Q: What chemical problem does this site pose for a nanobody?

A: The target, a DUF2383 domain-containing protein from Alphaproteobacteria, presents a largely helical surface where greasy side chains lie beside charged ones, many of them acidic. A binder has to cover the former while leaving the latter with partners or water. All structures and outcomes here are computed, not measured.

Q: The target sequence is: MSNQSYTPDTAAADALETLHDRTVDVLAGFDTMVEKAEPEFLPLARRFQELHRRQSSEIAALLSVAGRSPGDDGTFMSTVNRAVVSLRAIFDKIDEDVIQQIESGEQNVIDAFDEAIAQPQPPEVATKLSELRQELVRLLEEARAATS

The starting nanobody is: QVQLQESGGGLVMTGGSLRLSCAVSGRSIGRYIIAWFRQAPGKEREFVSGMMYVFGFSYSADSVKDRFTISRDKTKNTVYLQMNSLKPEDTAVYYCAALRYTARTDELAAEEFQYWGQGTQVTVSS

Structure prediction before any mutation:
């Protein structure tokens, strides 16, 4: 039997969809942070933005192999809706509160990684998910270590 | 689509406290700013406090920043407005609203918010 005879497990594919959604959630936030950040904050926001741009694309590819379409990537909604929000005052300095808030948002992504890894994924998918999760954890550790 | 439902309004004496709740449902609510607005009789709807839901970064209008605190419970998908030291001028219908992030966002104006709850009345008596 070929791989085409095995459909992906429904719960495993659902967990990948959730993971993609959680990654796009934080990416949308970092896109805004990069747009609005003062010079001290910008390098941190850009590192997370770049990581999540790559990871969302990689997870979308895993979804495609699992026979699923990626969910809303934000592009369609942003072209339909115009909105005005001033966020400059809160993206100025990097301190403990900022790091905790970033960690709080990223915990949603880590939880989605953990749920996806816990499902019956193909071995190559599980390995890839673990690698992506570790990249995110390392970036969070670096961000925390860079602050007092 | 995002749906919002406020609760917790009521009558309170000057100096008292009230906590408003906004139950949020919909796909990927983490991509939204969730904000409280209020509208007093004969006045335009004005921004009170808002938050980037997934991270918790928040911003409040100067007139309330020392008395009102916005927070969330991610397990209940609920945003709260804790209102302390209430004054008669805080009397208004309070609305929860949602705005999806965009790169061109510079101000929290009511006309830019895409989704709205039905509102909850807060009355502060002397």
């Amino acid at each position: 039997m070929s791989n085409q005879s095995y459909t992906p497990d429904t719960a495993a594919a659902d967990a990948l969809e959730t993971l993609h959604d959680r990654t796009v959630d934080v990416l949308a936030g970092f896109d805004t942070m990069v747009e609005k950040a003062e010079p001290e904050f910008l390098p941190l926001a850009r590192r997370f933005q770049e990581l999540h741009r790559r990871q969302s694309s990689e997870i979308a590819a895993l979804l495609s192999v699992a026979g699923r379409s990626p969910g809303d990537d934000g592009t369609f909604m942003s072209t339909v809706n115009r909105a005005v929000v001033s966020l400059r005052a809160i993206f100025d300095k990097i301190d403990e509160d900022v790091i905790q808030q970033i960690e709080s948002g990223e915990q949603n992504v880590i939880d989605a990684f953990d749920e996806a890894i816990a499902q019956p994924q193909p071995p190559e998918v599980a390995t890839k998910l673990s690698e992506l999760r570790q990249e995110l954890v390392r970036l969070l550790e670096e961000a925390r270590a860079a602050t007092s | 689509q995002v749906q919002l439902q406020e609760s917790g309004g009521g009558l309170v004496m000057t100096g008292g406290s009230l906590r408003l709740s906004c139950a949020v449902s919909g796909r990927s609510i983490g991509r939204y700013i969730i904000a409280w607005f209020r509208q007093a009789p004969g006045k335009e709807r004005e921004f009170v406090s808002g938050m980037m839901y997934v991270f918790g970064f928040s911003y409040s209008a100067d007139s309330v920043k020392d008395r009102f605190t916005i927070s969330r419970d991610k397990t209940k998908n609920t945003v709260y407005l804790q209102m302390n030291s209430l004054k008669p001028e805080d009397t208004a219908v309070y609305y929860c609203a949602a705005l999806r992030y965009t790169a061109r966002t510079d101000e929290l104006a009511a006309e830019e918010f895409q989704y709205w709850g039905q509102g909850t009345q807060v009355t502060v008596s002397s």

Numbering runs sequentially along each chain, and the best design so far is the parent. Does the binder's Arg104→Tyr variant represent an improvement in binding?

A: Yes, a predicted improvement, and it becomes the parent. In CDR3, arginine grazes target Lys36 and Ala83, while tyrosine grazes Lys36 and Asn81. Removing a positive charge near a lysine may help, though such faint contacts explain little.

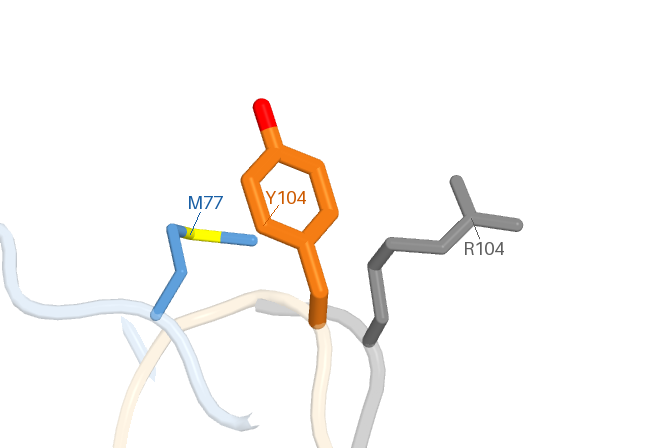
Arg104→Tyr near target Met77, with the old side chain gray, the new one orange and the target's residues blue. Here and below, any dashes link polar atoms that lie close in one sampled model; the text goes by what most predictions agree on, which may be fewer bonds.

Q: Does Met52→Tyr confer improved recognition?

A: No, predicted recognition worsens. This CDR2 methionine rests against target Gly29 and Phe91, whereas tyrosine meets Thr32 and Leu87. A flexible chain probably fits here better than a rigid ring.

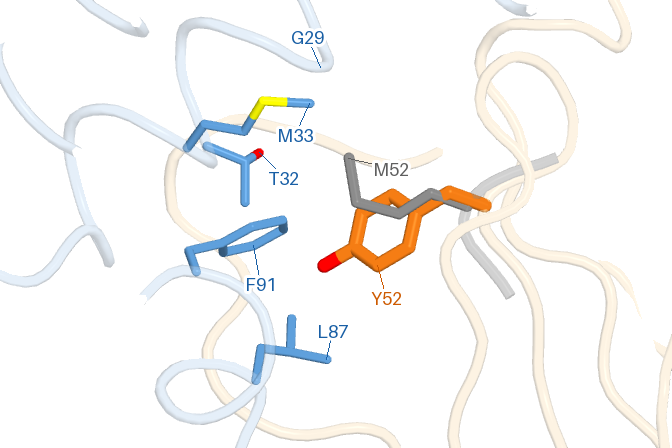
Met52→Tyr among target Gly29, Thr32, Met33, Leu87 and Phe91.

Q: Does Tyr101→Phe + Glu112→Asp make the binder stick better?

A: No, it is expected to bind worse. In CDR3, either ring at 101 covers target Ala28 and Gly29, while the shorter acid trades a brush with Thr79 for packing on Ala83. Other contacts form, but binder Met52 loses target Phe91. Neither mutation can be blamed alone.

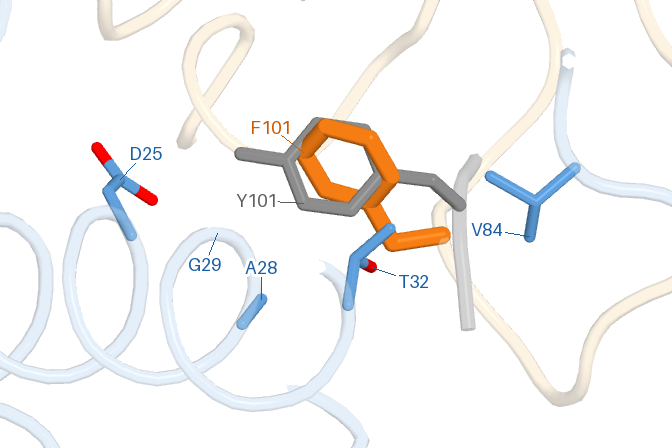
Tyr101→Phe with target Asp25, Ala28, Gly29, Thr32 and Val84.

Q: Is Arg27→Lys + Phe57→Pro bad news for binding?

A: Yes, predicted binding suffers badly, and the variant cannot be placed reliably. In the parent, CDR1's Arg27 forms a salt bridge with target Asp21, and CDR2's Phe57 nestles among target Met33, Ile90, Phe91, Val98 and Gln101. Lysine keeps the charge while proline removes the ring, making proline the likelier, though unproven, cause.

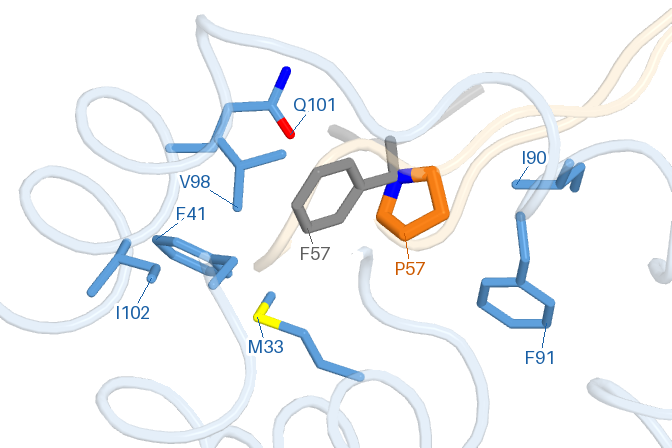
Phe57→Pro with target Met33, Ile90, Phe91, Val98 and Gln101.

Q: Is Val54→Ile an improvement?

A: No, a predicted regression. The CDR2 valine skims target Ser104, Gly105 and Asn108, while isoleucine presses on Asp25. Binder Arg100 gains a salt bridge to target Asp72, but binder Arg31 loses its hydrogen bond to the target's Asp21 backbone. Extra hydrocarbon may crowd this acidic edge.

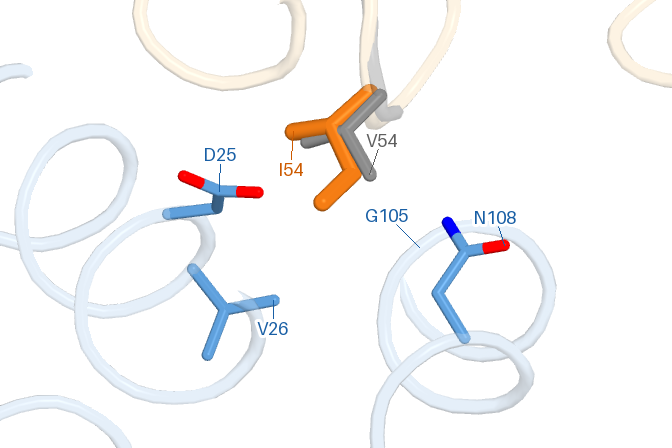
Val54→Ile beside target Asp25, Val26, Gly105 and Asn108.

Q: Does Tyr101→Phe + Tyr104→Arg improve recognition?

A: No, modelled recognition worsens. Phe101 keeps target Ala28 and Gly29 and adds Thr32, while the restored arginine leans on Met77. Undoing the earlier gain at 104 could be reason enough, so the value of Tyr101's hydroxyl stays uncertain.

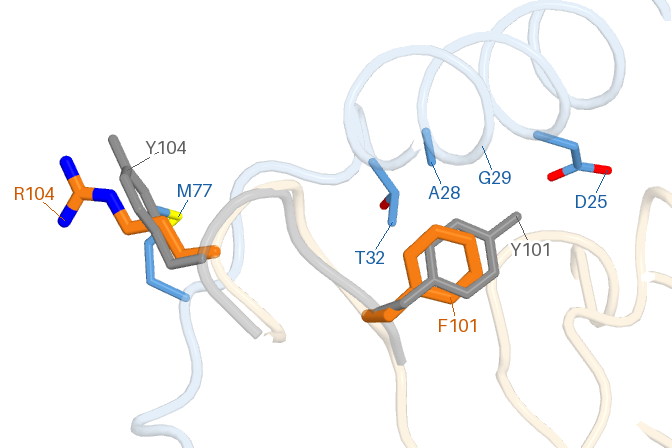
Tyr101→Phe + Tyr104→Arg with target Ala28, Gly29, Thr32 and Met77.

Q: Does Thr105→Arg make it stick better?

A: No, it is predicted to bind worse. The CDR3 threonine only brushes target Lys36, and arginine instead makes a backbone-to-backbone hydrogen bond with Val85. That bond needs no arginine side chain, and positive charge near Lys36 may be unwelcome.

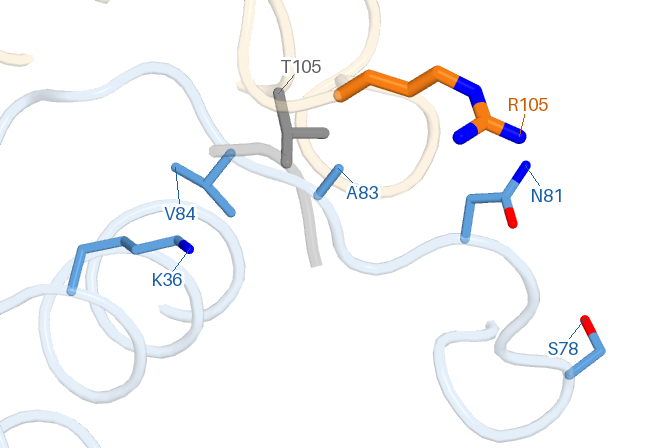
Thr105→Arg near target Lys36, Asn81, Ala83 and Val84.

Q: Is Phe57→His bad news?

A: Yes, computed binding falls sharply, with no dependable docked arrangement. Histidine's smaller, polar ring seems a poor replacement in the greasy pocket formed by target Met33, Ile90, Phe91 and Val98.

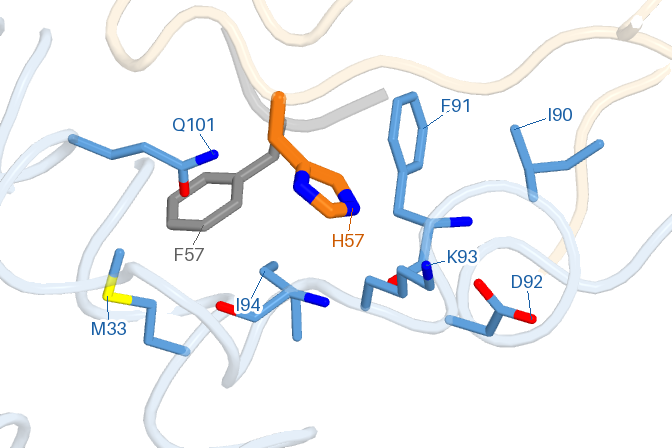
Phe57→His with target Met33, Ile90, Phe91 and Gln101.

Q: Does Ser28→Gly represent an improvement?

A: No, a predicted regression. The CDR1 serine lightly touches target Asp21, Arg22 and Asp25, and glycine retains only Asp25. Binder Met52 and Val54 gain packing, but binder Arg31 loses its bond to the target's Asp21 backbone. Glycine may loosen the loop.

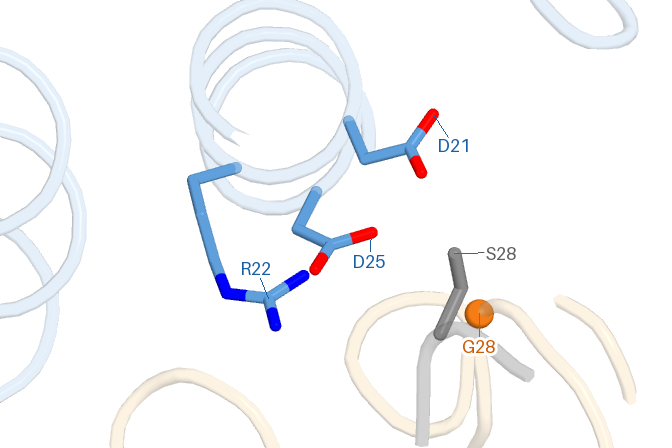
Ser28→Gly beside target Asp21, Arg22 and Asp25.

Q: Does Phe57→Leu confer better recognition?

A: No, predicted recognition is far worse. Leucine reaches target Ile90, Phe91 and Gln101 but misses Met33 and Val98. Despite new packing nearby, the binder's framework Arg72 and Lys74 lose hydrogen bonds to target Ser104. Greasiness alone appears insufficient without the ring's size and shape.

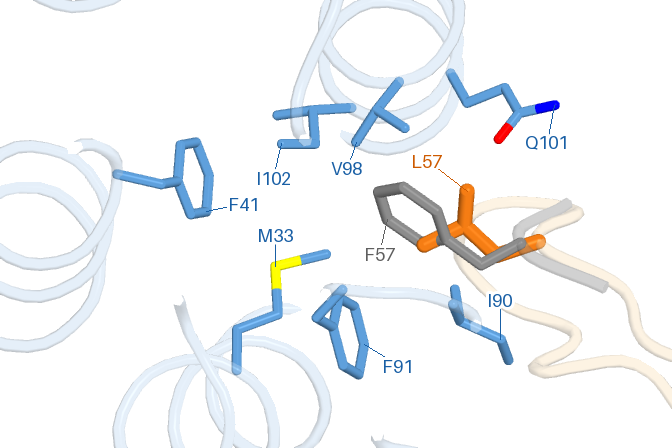
Phe57→Leu among target Met33, Ile90, Phe91, Val98 and Gln101.

Q: Does Leu99→Pro make the binder stick better?

A: Yes, predicted binding improves, and this is the new parent. Neither residue at this CDR3 position makes lasting target contact, so proline may act by shaping the loop. Binder Ser28 now packs on target Asp21 and hydrogen-bonds to Asp25, as does the backbone of binder Arg31. Some contacts go, including Arg31's bond to the Asp21 backbone, so losing that bond is not always costly.

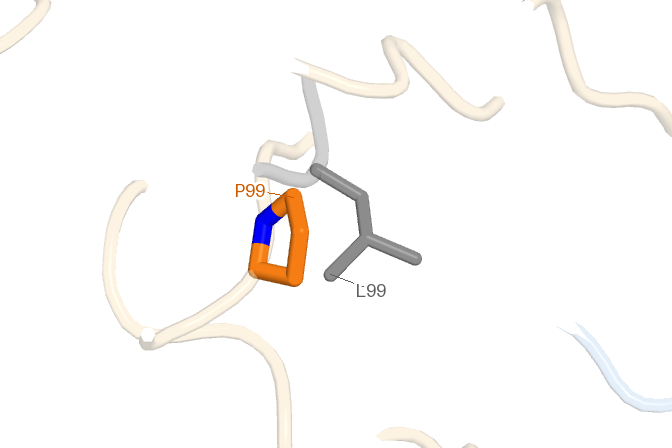
Leu99→Pro, with no target residue close enough to be drawn.

Q: Is Tyr59→Asn + Phe113→Tyr bad news?

A: No, good news: predicted binding rises, and both mutations carry forward. In CDR2, Tyr59 lies against target Ser86 and Leu87, while asparagine gives up Leu87 and hydrogen-bonds to the Ser86 backbone. CDR3 position 113 has no persistent contact either way. Binder Thr105 gains a backbone bond to target Lys36, and binder Arg31 loses one to the target's Asp72 backbone. The credit cannot be divided.

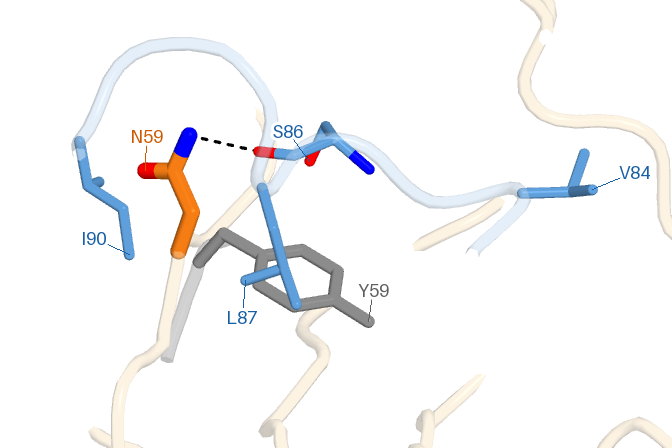
Tyr59→Asn with target Val84, Ser86, Leu87 and Ile90.

Q: Is Phe57→Tyr + Thr105→Ala an improvement?

A: No, a large predicted regression, with no trustworthy model of the complex. Thr105 bonds to target Lys36 through its backbone, which alanine retains. Tyrosine would bring a hydroxyl into Phe57's greasy pocket, which seems the likelier problem, though the pair leaves this unsettled.

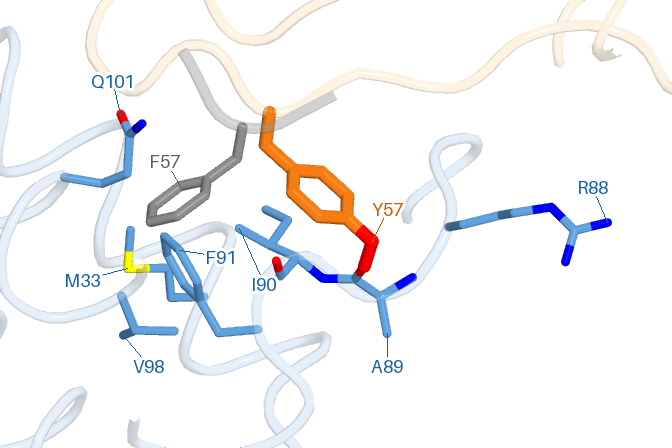
Phe57→Tyr with target Met33, Ile90, Phe91, Val98 and Gln101.

Q: Does Asn59→Tyr + Glu112→Asp improve recognition?

A: Yes, modelled recognition improves, giving a new parent. Tyrosine exchanges the bond to target Ser86 for renewed packing on Leu87, and Asp112 grazes target Arg82 where glutamate had no steady partner. The binder also shifts: its Tyr101 meets target Phe76, and its Arg31 and Thr102 bond to the target's Asp72 and Ala28 backbones, respectively. Asn59 is evidently dispensable, and Asp112, earlier part of a losing pair, is at least tolerable here.

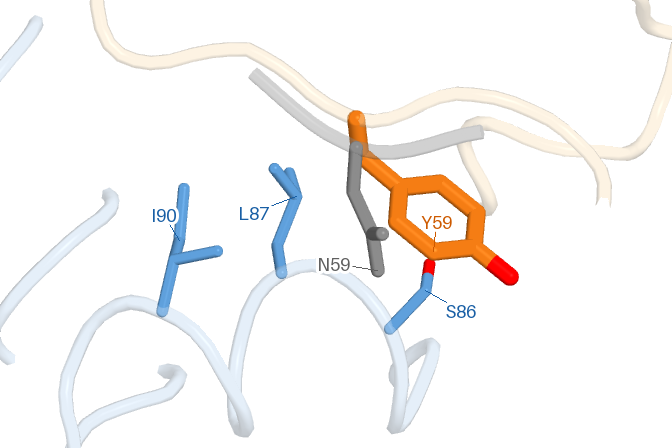
Asn59→Tyr beside target Ser86, Leu87 and Ile90.

Q: Does Tyr59→Phe make it stick better?

A: No, predicted binding stays roughly where it was, and the parent keeps tyrosine. Packing moves from target Ser86 and Leu87 to Leu87 and Ile90, suggesting that the hydroxyl adds little.

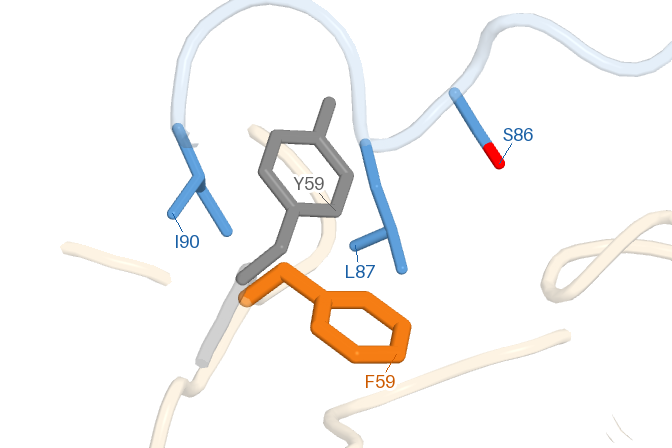
Tyr59→Phe beside target Ser86, Leu87 and Ile90.

Q: Is Tyr101→Val bad news?

A: Yes, binding is expected to suffer. Both residues touch target Phe76, but valine presumably covers that ring less fully than tyrosine does.

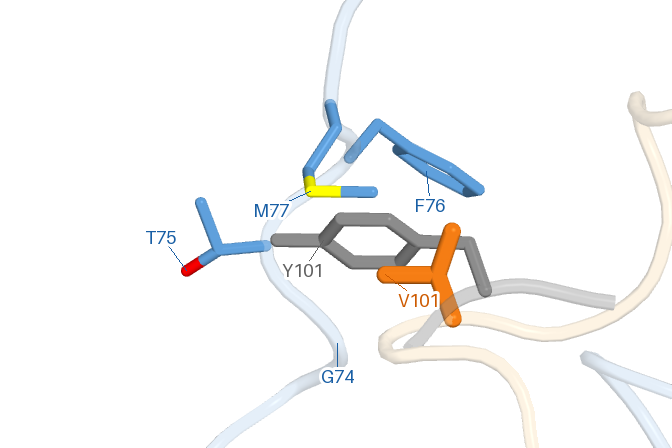
Tyr101→Val near target Gly74, Thr75, Phe76 and Met77.

Q: Does Arg31→Leu represent an improvement?

A: No, a large predicted regression. The CDR1 arginine packs on target Val24, bonds to Asp25 through its own backbone and reaches the backbone of Asp72. Leucine keeps only Val24. The binder shifts, gaining contacts around target Val85 and Arg88 while its Arg27 and Ser28 lose contacts with Asp21. Arginine's long, positive side chain probably anchors the loop on this acidic patch.

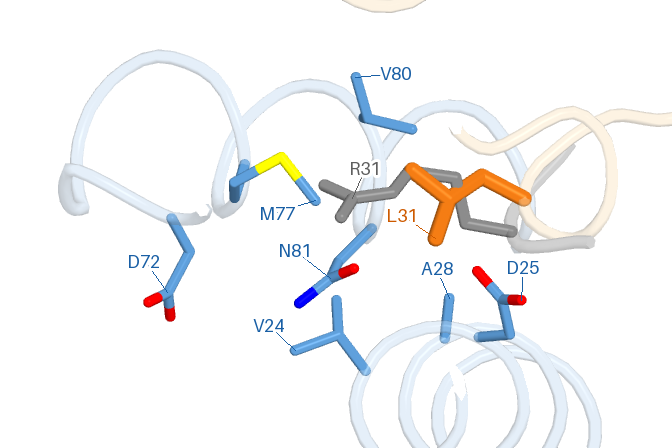
Arg31→Leu with target Val24, Asp25, Ala28 and Asp72.

Q: Which design comes out best?

A: The one carrying Leu99→Pro + Arg104→Tyr + Glu112→Asp + Phe113→Tyr, all in CDR3. It is predicted to bind far better than the start, with a confidently modelled interface.

Its sequence is: QVQLQESGGGLVMTGGSLRLSCAVSGRSIGRYIIAWFRQAPGKEREFVSGMMYVFGFSYSADSVKDRFTISRDKTKNTVYLQMNSLKPEDTAVYYCAAPRYTAYTDELAAEDYQYWGQGTQVTVSS

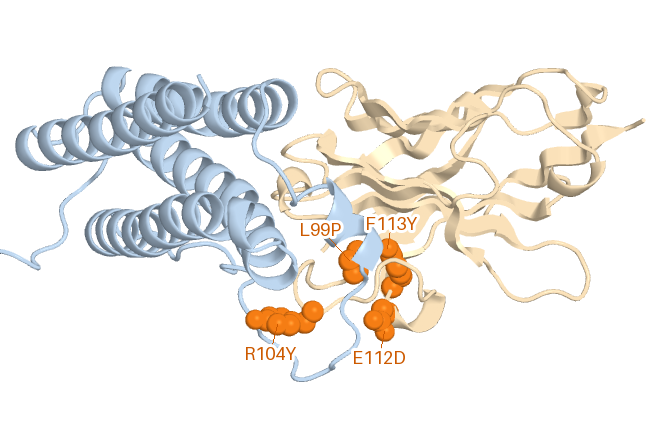
The final complex, with the target pale blue, the binder pale orange and the side chains that differ from the start as orange spheres.

Q: What does this target want from a binder?

A: The predictions favor a hydrophobic CDR2 core: Phe57 in the pocket of target Met33, Ile90, Phe91 and Val98, with flexible Met52 and compact Val54 nearby. Binder Phe55, never varied, covers the target helix from Val26 to Met33. At binder position 59, tyrosine and phenylalanine serve about equally against target Leu87.

Around that core they favor polar partners: binder Arg27, Ser28 and Arg31 facing target Asp21, Asp25 and Asp72, and the unvaried binder Asp106 and Glu107 pairing with target Arg82 and Lys36, respectively. CDR3 does best with proline at 99, tyrosine at 104 and a large ring at 101 against target Phe76.

They disfavor more bulk at binder positions 52 and 54, glycine at 28 and arginine at 104 or 105. The steepest predicted losses accompany replacing Arg31 or Phe57.